# Antibody substitutions against a Halanaerobium Se/S carrier-like protein

The target is a putative Se/S carrier protein-like domain-containing protein from Halanaerobium, possibly represented here by a single domain.

Target sequence: METYNLIFTFYSTHLALEFENVLKANQIDVNIIPVPRQISSSCGLSGKIKLQDLEQVKKLAAENKIEYEDIYQVKDQDFKKISN

Starting antibody Fv: VH: QVQLVQSGAEVKKPGSSVKVSCKASGGTFNKYIISWVRQAPGQGLEYLGYIVVKHGITNYNEKFKGRVTITADKSTSTAYMELSSLRSEDTAVYYCARINVSPPEKGGGMDVWGQGTMVTVSS VL: DVVMTQSPLSLPVTLGQPASISCRSSQSLVRPKGITYLNWFQQRPGQSPRRLIYKASNRDSGVPDRFSGSGSGTDFTLKISRVEAEDVGVYYCMQILKIPYTFGQGTKLEIK

Predicted structure:
Amino acid sequence: METYNLIFTFYSTHLALEFENVLKANQIDVNIIPVPRQISSSCGLSGKIKLQDLEQVKKLAAENKIEYEDIYQVKDQDFKKISN
Amino acid sequence: QVQLVQSGAEVKKPGSSVKVSCKASGGTFNKYIISWVRQAPGQGLEYLGYIVVKHGITNYNEKFKGRVTITADKSTSTAYMELSSLRSEDTAVYYCARINVSPPEKGGGMDVWGQGTMVTVSS
Amino acid sequence: DVVMTQSPLSLPVTLGQPASISCRSSQSLVRPKGITYLNWFQQRPGQSPRRLIYKASNRDSGVPDRFSGSGSGTDFTLKISRVEAEDVGVYYCMQILKIPYTFGQGTKLEIK
Repeated sequence: METYNLIFTFYSTHLALEFENVLKANQIDVNIIPVPRQISSSCGLSGKIKLQDLEQVKKLAAENKIEYEDIYQVKDQDFKKISN
Repeated sequence: QVQLVQSGAEVKKPGSSVKVSCKASGGTFNKYIISWVRQAPGQGLEYLGYIVVKHGITNYNEKFKGRVTITADKSTSTAYMELSSLRSEDTAVYYCARINVSPPEKGGGMDVWGQGTMVTVSS
Repeated sequence: DVVMTQSPLSLPVTLGQPASISCRSSQSLVRPKGITYLNWFQQRPGQSPRRLIYKASNRDSGVPDRFSGSGSGTDFTLKISRVEAEDVGVYYCMQILKIPYTFGQGTKLEIK
């Protein structure tokens, strides 16, 4: 695993794919994966991003360009939910 | 205009498998989510699962876990649903349907449906 | 699983009269931004389903304006202002917010 250490969850599958489209259009590296079994989510897709991109992604969400459910930080094999 | 065309009707014996195809035309298949829904005679609609074609990521209704396999072939713009260990209760019309993604304000629904494939399981 | 409950299950209607179909979800379908992922489908006899309404109240392309959807939260309604012969069929609500996606039982609309 490279430096991806944030997992975003989504309310529905189309939101996950729109998230990917918008992030790529803004030159933000994103990897769409099945939601890890340890995470409870409304849909089965999640987006992995690098910690360095968190603030830009939050800005896009605040601008209503994307919508996500929750954010998790990956530490070893543990997932810690972070706010906002 | 996007169309989904399914393979023809099938008659199967209990314990066998069936693989139904769903060919897409008139759009960008790689951007689709293809879902599968079935309808037993005289009954309602039941969701089986989907595939996100771009990433090959699948989701299955837990009721069918272990018996349903959904795949996609990008080179032929065709999705497949395979149901194994068939029982008489699996007799139904099987539909594929696209869950639209774009434009986002119209997304999140089964907006295009195949014509259906009757699968009859009889001993 | 989110349970979708429709009423009535059988709806005989006189031509030209209004019809109303109720759909209730076992949990809210409204997200923080107010978007509701509730769809309505029509299945004419012998045909595959056709989407009529998306996001609870938006008519899909080519759907006559006599069809309208309303509601929020857990209670939703599909209305036909003047039933026509071509409206005969089974109507389903469906939630597409949480997997597994689930349908109501269906409402069979018939001309009496």

Numbering runs sequentially along each chain. The site included a helical face (Thr13, His14, Leu17, Glu20), a hydrophobic patch on strands (Ile32, Ile33, Pro34, Leu45) and several loops (Tyr11, Ser42, Cys43, Asn64, Glu67). The heavy chain mainly covered the helix and strands, and the light chain the loops.

All structures and binding changes described here were predicted by computation rather than observed in experiments. Each candidate was compared with its parent, the best design up to that point.

## 1. Heavy-chain Ile57

The first candidate changed heavy-chain isoleucine 57 to asparagine, in CDR-H2. The isoleucine had rested on target Ile32, Ile33, Pro34 and Leu45. The candidate ranked far lower and was dropped. No reliable complex was predicted, probably because a polar amide is a poor cover for a hydrophobic patch.

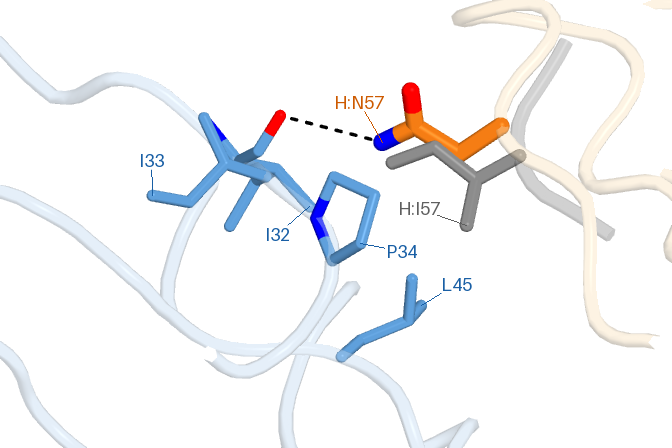
Heavy-chain isoleucine 57 (old side chain, gray) to asparagine (new, orange), with target Ile32, Ile33, Pro34 and Leu45 (blue). Here and below, any dashes link polar atoms that lie close in one sampled model; a bond that most other predictions lack is treated as absent in the text.

## 2. Heavy-chain Gly107

In CDR-H3, heavy-chain glycine 107, which grazed target His14, was changed to asparagine. Computed binding stayed about level, and the parent was kept. Asn107 packed against His14 and hydrogen-bonded to it, but such a bond may only replace one made with water.

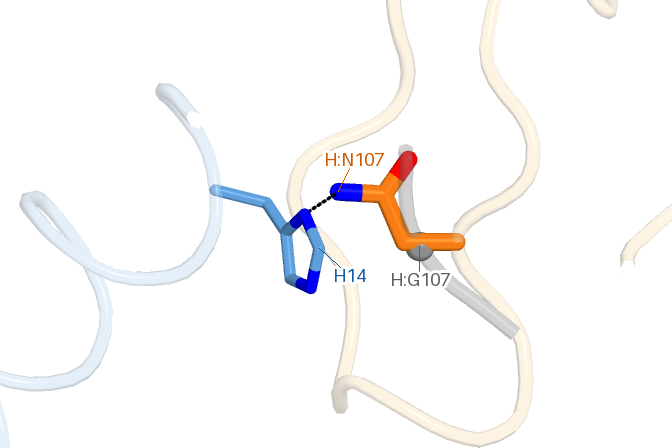
Heavy-chain glycine 107 to asparagine, with target His14.

## 3. Heavy-chain Lys54 and Pro104, light-chain Asp60

This candidate combined heavy-chain lysine 54 to tyrosine, heavy-chain proline 104 to isoleucine and light-chain aspartate 60 to alanine. Lys54 had formed a salt bridge with target Glu20 near the like-charged Lys24, Pro104 had touched target Glu18, and Asp60 had no lasting contact.

The ranking hardly moved, so the parent stayed. The Glu20 bridge and the proline's contact disappeared, while heavy-chain Lys106 paired with target Glu18 and hydrogen bonds formed to target Ser12 and His14. Gains and losses may have cancelled.

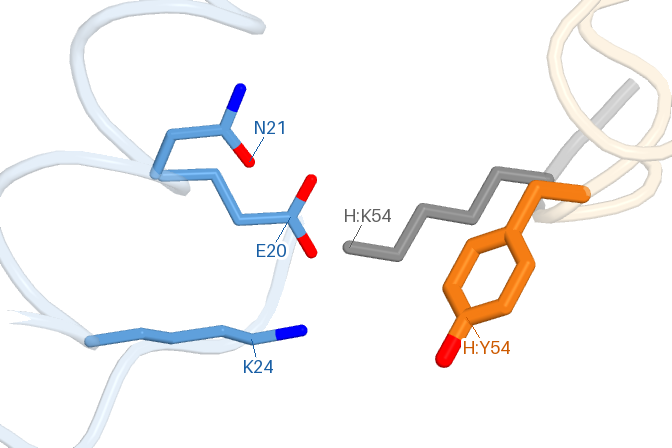
Heavy-chain lysine 54 to tyrosine, with target Glu20, Asn21 and Lys24.

## 4. Light-chain Leu97

Light-chain leucine 97, a CDR-L3 residue lying against target Tyr11, was changed to isoleucine. The modelled interaction was essentially unchanged, and the substitution was not kept. Ile97 only brushed target Tyr11 and Ser42, suggesting some tolerance for looser packing here.

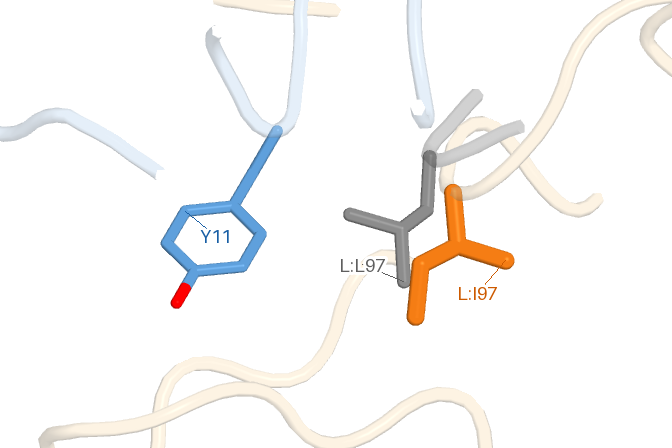
Light-chain leucine 97 to isoleucine, with target Tyr11.

## 5. Heavy-chain Val52, light-chain Pro32

Heavy-chain valine 52 to alanine came with light-chain proline 32 to glycine. The valine had contacted target Leu17 and Leu45, and the proline, in CDR-L1, target Tyr11. Computed binding went up, and this candidate became the parent.

Ala52 retained only Leu45, and Gly32 skimmed target Tyr11 and Glu67. Reduced contact does not explain the gain. Smaller residues may have let the loops settle, but neither substitution was tested alone.

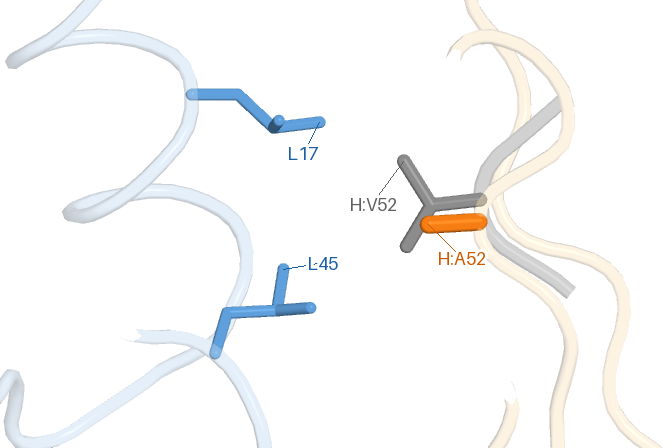
Heavy-chain valine 52 to alanine, with target Leu17 and Leu45.

## 6. Heavy-chain Lys31 and Ile33

Both substitutions lay in CDR-H1: heavy-chain lysine 31 to threonine and isoleucine 33 to threonine. Lys31 had scarcely reached target Leu17, whereas Ile33 had packed against Thr13 and Leu17. The modelled interaction got much weaker, and the pair was discarded.

Thr31 remained marginal. Thr33 hydrogen-bonded to target Thr13 but lost Leu17, and the antibody shifted, shedding other contacts. Lost hydrophobic cover is a plausible cause, though the two effects were not separated.

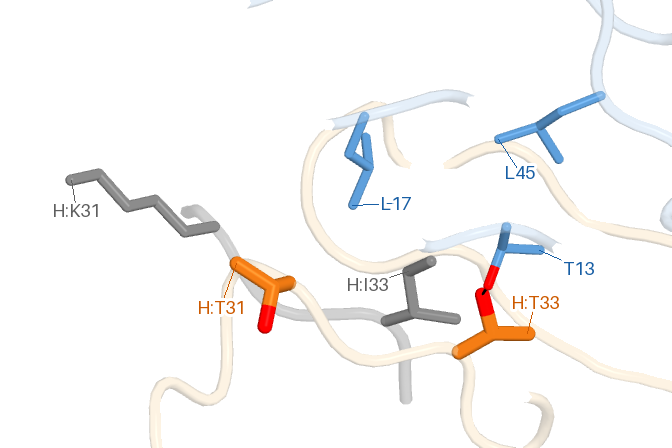
Heavy-chain isoleucine 33 and lysine 31 to threonine, with target Thr13, Leu17 and Leu45.

## 7. Light-chain Lys33

Light-chain lysine 33, in CDR-L1, was changed to tyrosine. It had hydrogen-bonded to target Asn64 and, through its backbone, to Glu67. Computed binding went down sharply, so the lysine stayed.

Tyr33 lay against both residues without either bond, and light-chain Tyr37 lost its packing on target Tyr11 and Ser12. A bulky ring seems ill suited to this polar edge.

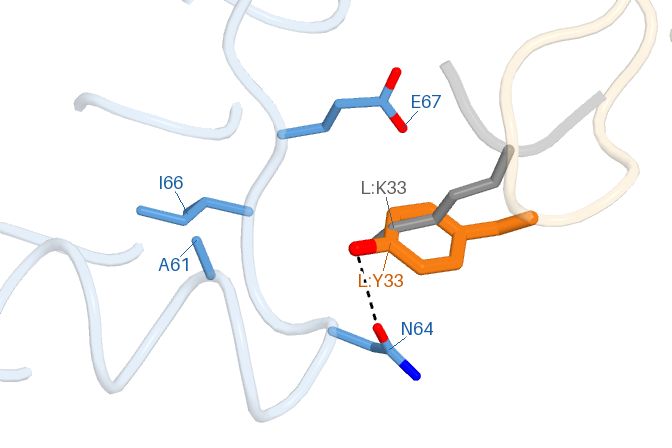
Light-chain lysine 33 to tyrosine, with target Ala61, Asn64, Ile66 and Glu67.

## 8. Heavy-chain Tyr50 and Ile57, light-chain Ile99

The substitutions were heavy-chain tyrosine 50 to serine, heavy-chain isoleucine 57 to methionine and light-chain isoleucine 99 to leucine. Tyr50 had touched target Thr13 and bonded to the Gly44 backbone, and Ile57 had covered the strand patch. Ile99 had touched target Cys43 and shared a backbone hydrogen bond with Ser42.

The candidate ranked lower and was set aside. In a shifted complex, Ser50 lost contact, Met57 kept only target Pro34 and Leu45, and Leu99 moved its backbone bond to target Tyr11. Any of these could have contributed.

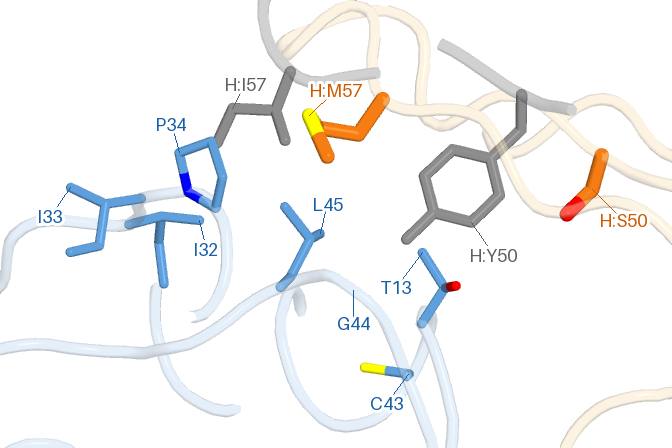
Heavy-chain isoleucine 57 to methionine and tyrosine 50 to serine, with target residues including Thr13, Pro34, Gly44 and Leu45.

## 9. Light-chain Gly32

Light-chain glycine 32, in faint contact with target Tyr11 and Glu67, was changed to asparagine. The modelled interaction got weaker, and glycine was retained. Asn32 added only a glancing contact with target Tyr68, which explains little. The loop may prefer a backbone shape that glycine adopts more easily.

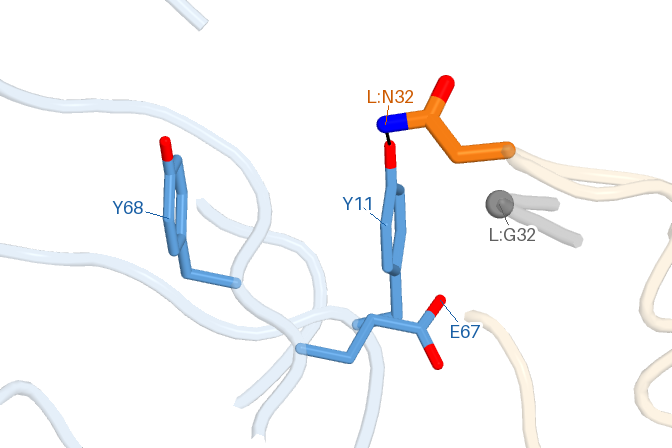
Light-chain glycine 32 to asparagine, with target Tyr11, Glu67 and Tyr68.

## 10. Light-chain Gly32 and Tyr101

Light-chain glycine 32 to lysine was paired with light-chain tyrosine 101 to phenylalanine. Gly32 had skimmed target Tyr11 and Glu67, and Tyr101 target Thr13 and Cys43. Computed binding went down, leaving the parent in place.

Lys32 approached target Glu67 and Tyr68 without forming a salt bridge, and Phe101 grazed only Thr13. This fits a preference for glycine, although the missing hydroxyl could also matter.

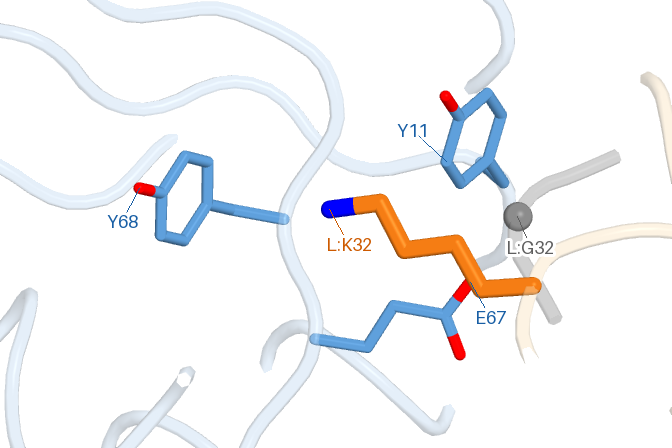
Light-chain glycine 32 to lysine, with target Tyr11, Glu67 and Tyr68.

## 11. Heavy-chain His55 and Ile99, light-chain Lys33

This candidate changed heavy-chain histidine 55 to lysine, heavy-chain isoleucine 99 to serine and light-chain lysine 33 to asparagine. His55 had hydrogen-bonded to target Glu20 and leaned on Ile32, Ile99 had brushed target Thr13, and Lys33 had bonded to target Asn64 and Glu67.

It ranked far lower and was rejected. The antibody could not be placed with confidence. Disturbing hydrogen bonds from both chains at once may have been responsible.

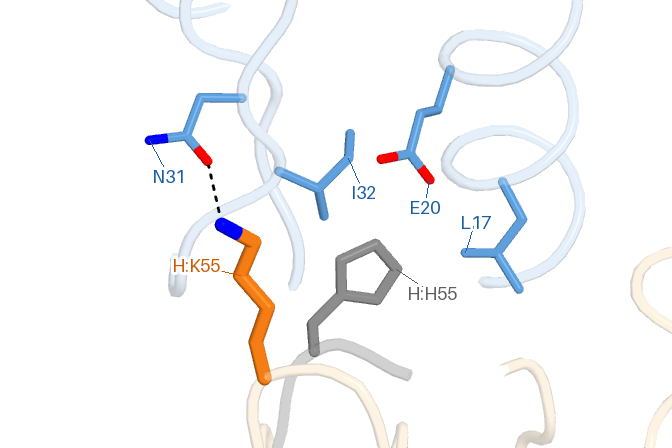
Heavy-chain histidine 55 to lysine, with target Leu17, Glu20, Asn31 and Ile32.

## 12. Heavy-chain Ile57 and Gly107, light-chain Lys98

Heavy-chain isoleucine 57 to tyrosine was joined by heavy-chain glycine 107 to leucine and light-chain lysine 98 to leucine. Ile57 had covered the strand patch, while the others had just reached target His14 and Ser42, respectively.

Computed binding went down steeply, and none was kept. No dependable structure emerged. Alongside candidates 1 and 8, this suggests that the patch favors isoleucine's shape as well as its hydrophobicity, though the leucines could share the blame.

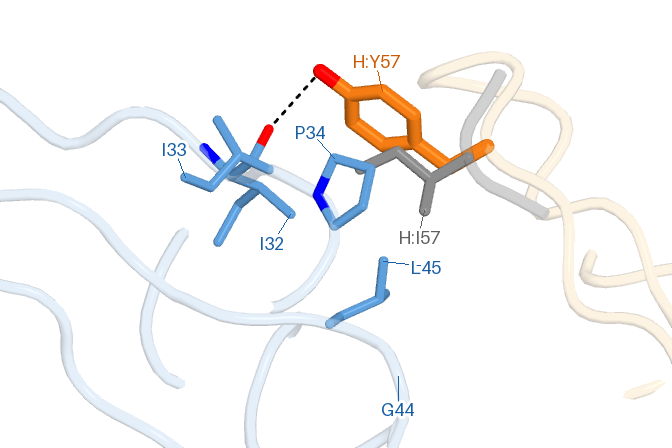
Heavy-chain isoleucine 57 to tyrosine, with target Ile32, Ile33, Pro34, Gly44 and Leu45.

## 13. Heavy-chain Gly108

Heavy-chain glycine 108, whose backbone hydrogen-bonded to target His14 from CDR-H3, was changed to tyrosine. The candidate ranked higher and became the parent.

Tyr108 gave up that bond and lightly touched target Ser12 and Leu15, while heavy-chain His55 gained packing against target Glu20. The ring's own contacts were slight, so the benefit may have been indirect.

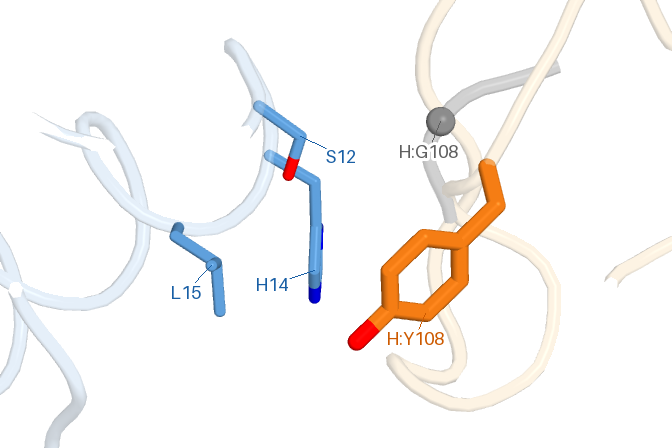
Heavy-chain glycine 108 to tyrosine, with target Ser12, His14 and Leu15.

## 14. Heavy-chain Val101, light-chain Ile35 and Ile96

Heavy-chain valine 101 to serine accompanied light-chain isoleucine 35 to asparagine and light-chain isoleucine 96 to leucine. Val101 had grazed target His14, Ile35 had no stable contact, and Ile96 had grazed target Tyr11. The modelled interaction got stronger, and all three were carried forward.

Ser101 made no persistent contact, while Asn35 and Leu96 only brushed target Glu67 and Tyr11, respectively. However, heavy-chain Tyr108 now hydrogen-bonded to the side chain and backbone of target Thr13. Together, the substitutions may have helped seat that ring.

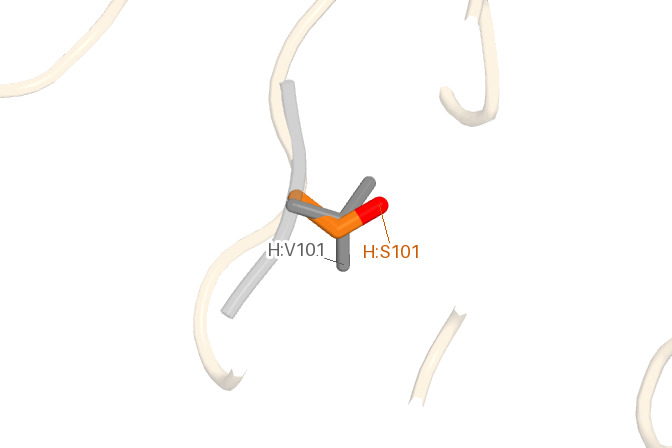
Heavy-chain valine 101 to serine, with no target residue near enough to draw.

## 15. Heavy-chain Ile33

Heavy-chain isoleucine 33, packed against target Thr13 and Leu17, was changed to arginine. This candidate ranked far lower, and the parent stood. No trustworthy complex was predicted. A long, charged side chain was probably hard to bury against the helix, consistent with the hydrophobic preference suggested by candidate 6.

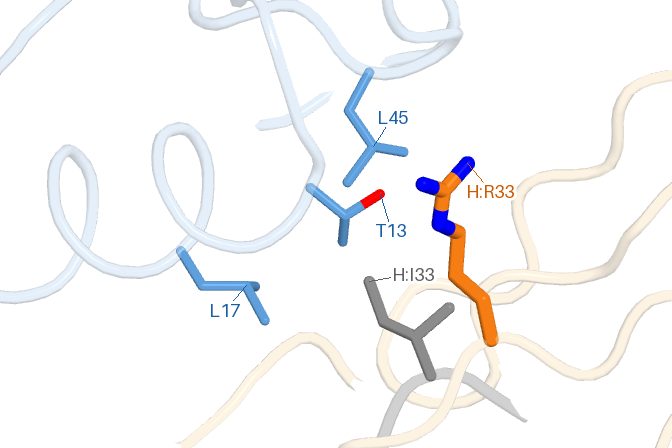
Heavy-chain isoleucine 33 to arginine, with target Thr13, Leu17 and Leu45.

## 16. Heavy-chain Asn100, light-chain Lys33 and Leu97

The substitutions were heavy-chain asparagine 100 to glutamine, light-chain lysine 33 to leucine and light-chain leucine 97 to serine. Asn100 had hydrogen-bonded to target Thr13 and touched His14, Lys33 had bonded to target Asn64, and Leu97 had rested on target Tyr11.

Computed binding went down greatly, and the set was dropped. Gln100 lost contact, and Ser97 hardly reached Tyr11. Leu33 packed against target Asn64 and Glu67, bonding through its backbone to Glu67, but lost the Asn64 bond. These losses may have added up.

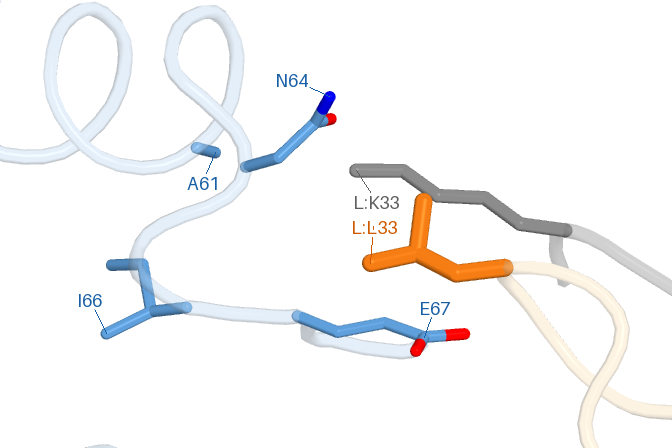
Light-chain lysine 33 to leucine, with target Ala61, Asn64, Ile66 and Glu67.

## What this target wants from a binder

Candidate 14 was the best overall and ranked far higher than the start. It carried heavy-chain Ala52, Ser101 and Tyr108, with light-chain Gly32, Asn35 and Leu96.

Final design: VH: QVQLVQSGAEVKKPGSSVKVSCKASGGTFNKYIISWVRQAPGQGLEYLGYIAVKHGITNYNEKFKGRVTITADKSTSTAYMELSSLRSEDTAVYYCARINSSPPEKGYGMDVWGQGTMVTVSS VL: DVVMTQSPLSLPVTLGQPASISCRSSQSLVRGKGNTYLNWFQQRPGQSPRRLIYKASNRDSGVPDRFSGSGSGTDFTLKISRVEAEDVGVYYCMQLLKIPYTFGQGTKLEIK

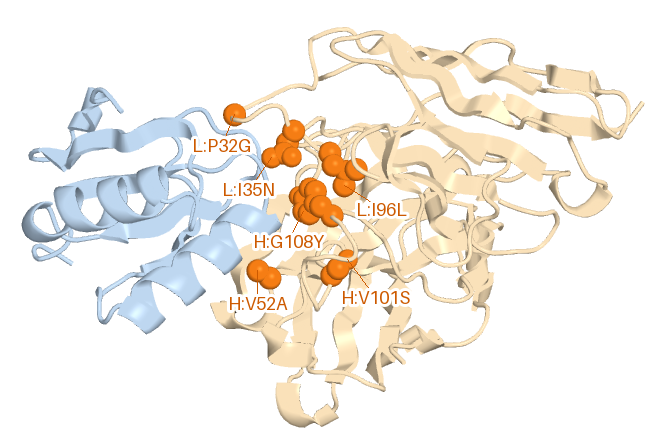
The final complex, with the target pale blue, the antibody pale orange and side chains that differ from the start as orange spheres.

The predictions favor branched hydrophobic side chains at two heavy-chain positions: Ile33 against the target helix and Ile57 over the strand patch. Around them, the best design placed heavy-chain hydrogen-bonding groups, with Tyr50 at the target Cys43 backbone, His55 at Glu20, and Asn100 and Tyr108 at Thr13. Of those four, only position 108 was tested alone.

In the light chain, the predictions favor Lys33 bonding to target Asn64, with a flexible glycine beside it. Arg31, Tyr37 and Leu97 supplied packing around target Tyr11, and Ile99 paired its backbone with target Ser42.

They argue against polar or charged replacements for the two heavy-chain isoleucines, and against trading the light-chain Lys33 hydrogen bond for bulk. An added contact did not always raise computed binding, so each substitution is best judged by how the whole interface responds.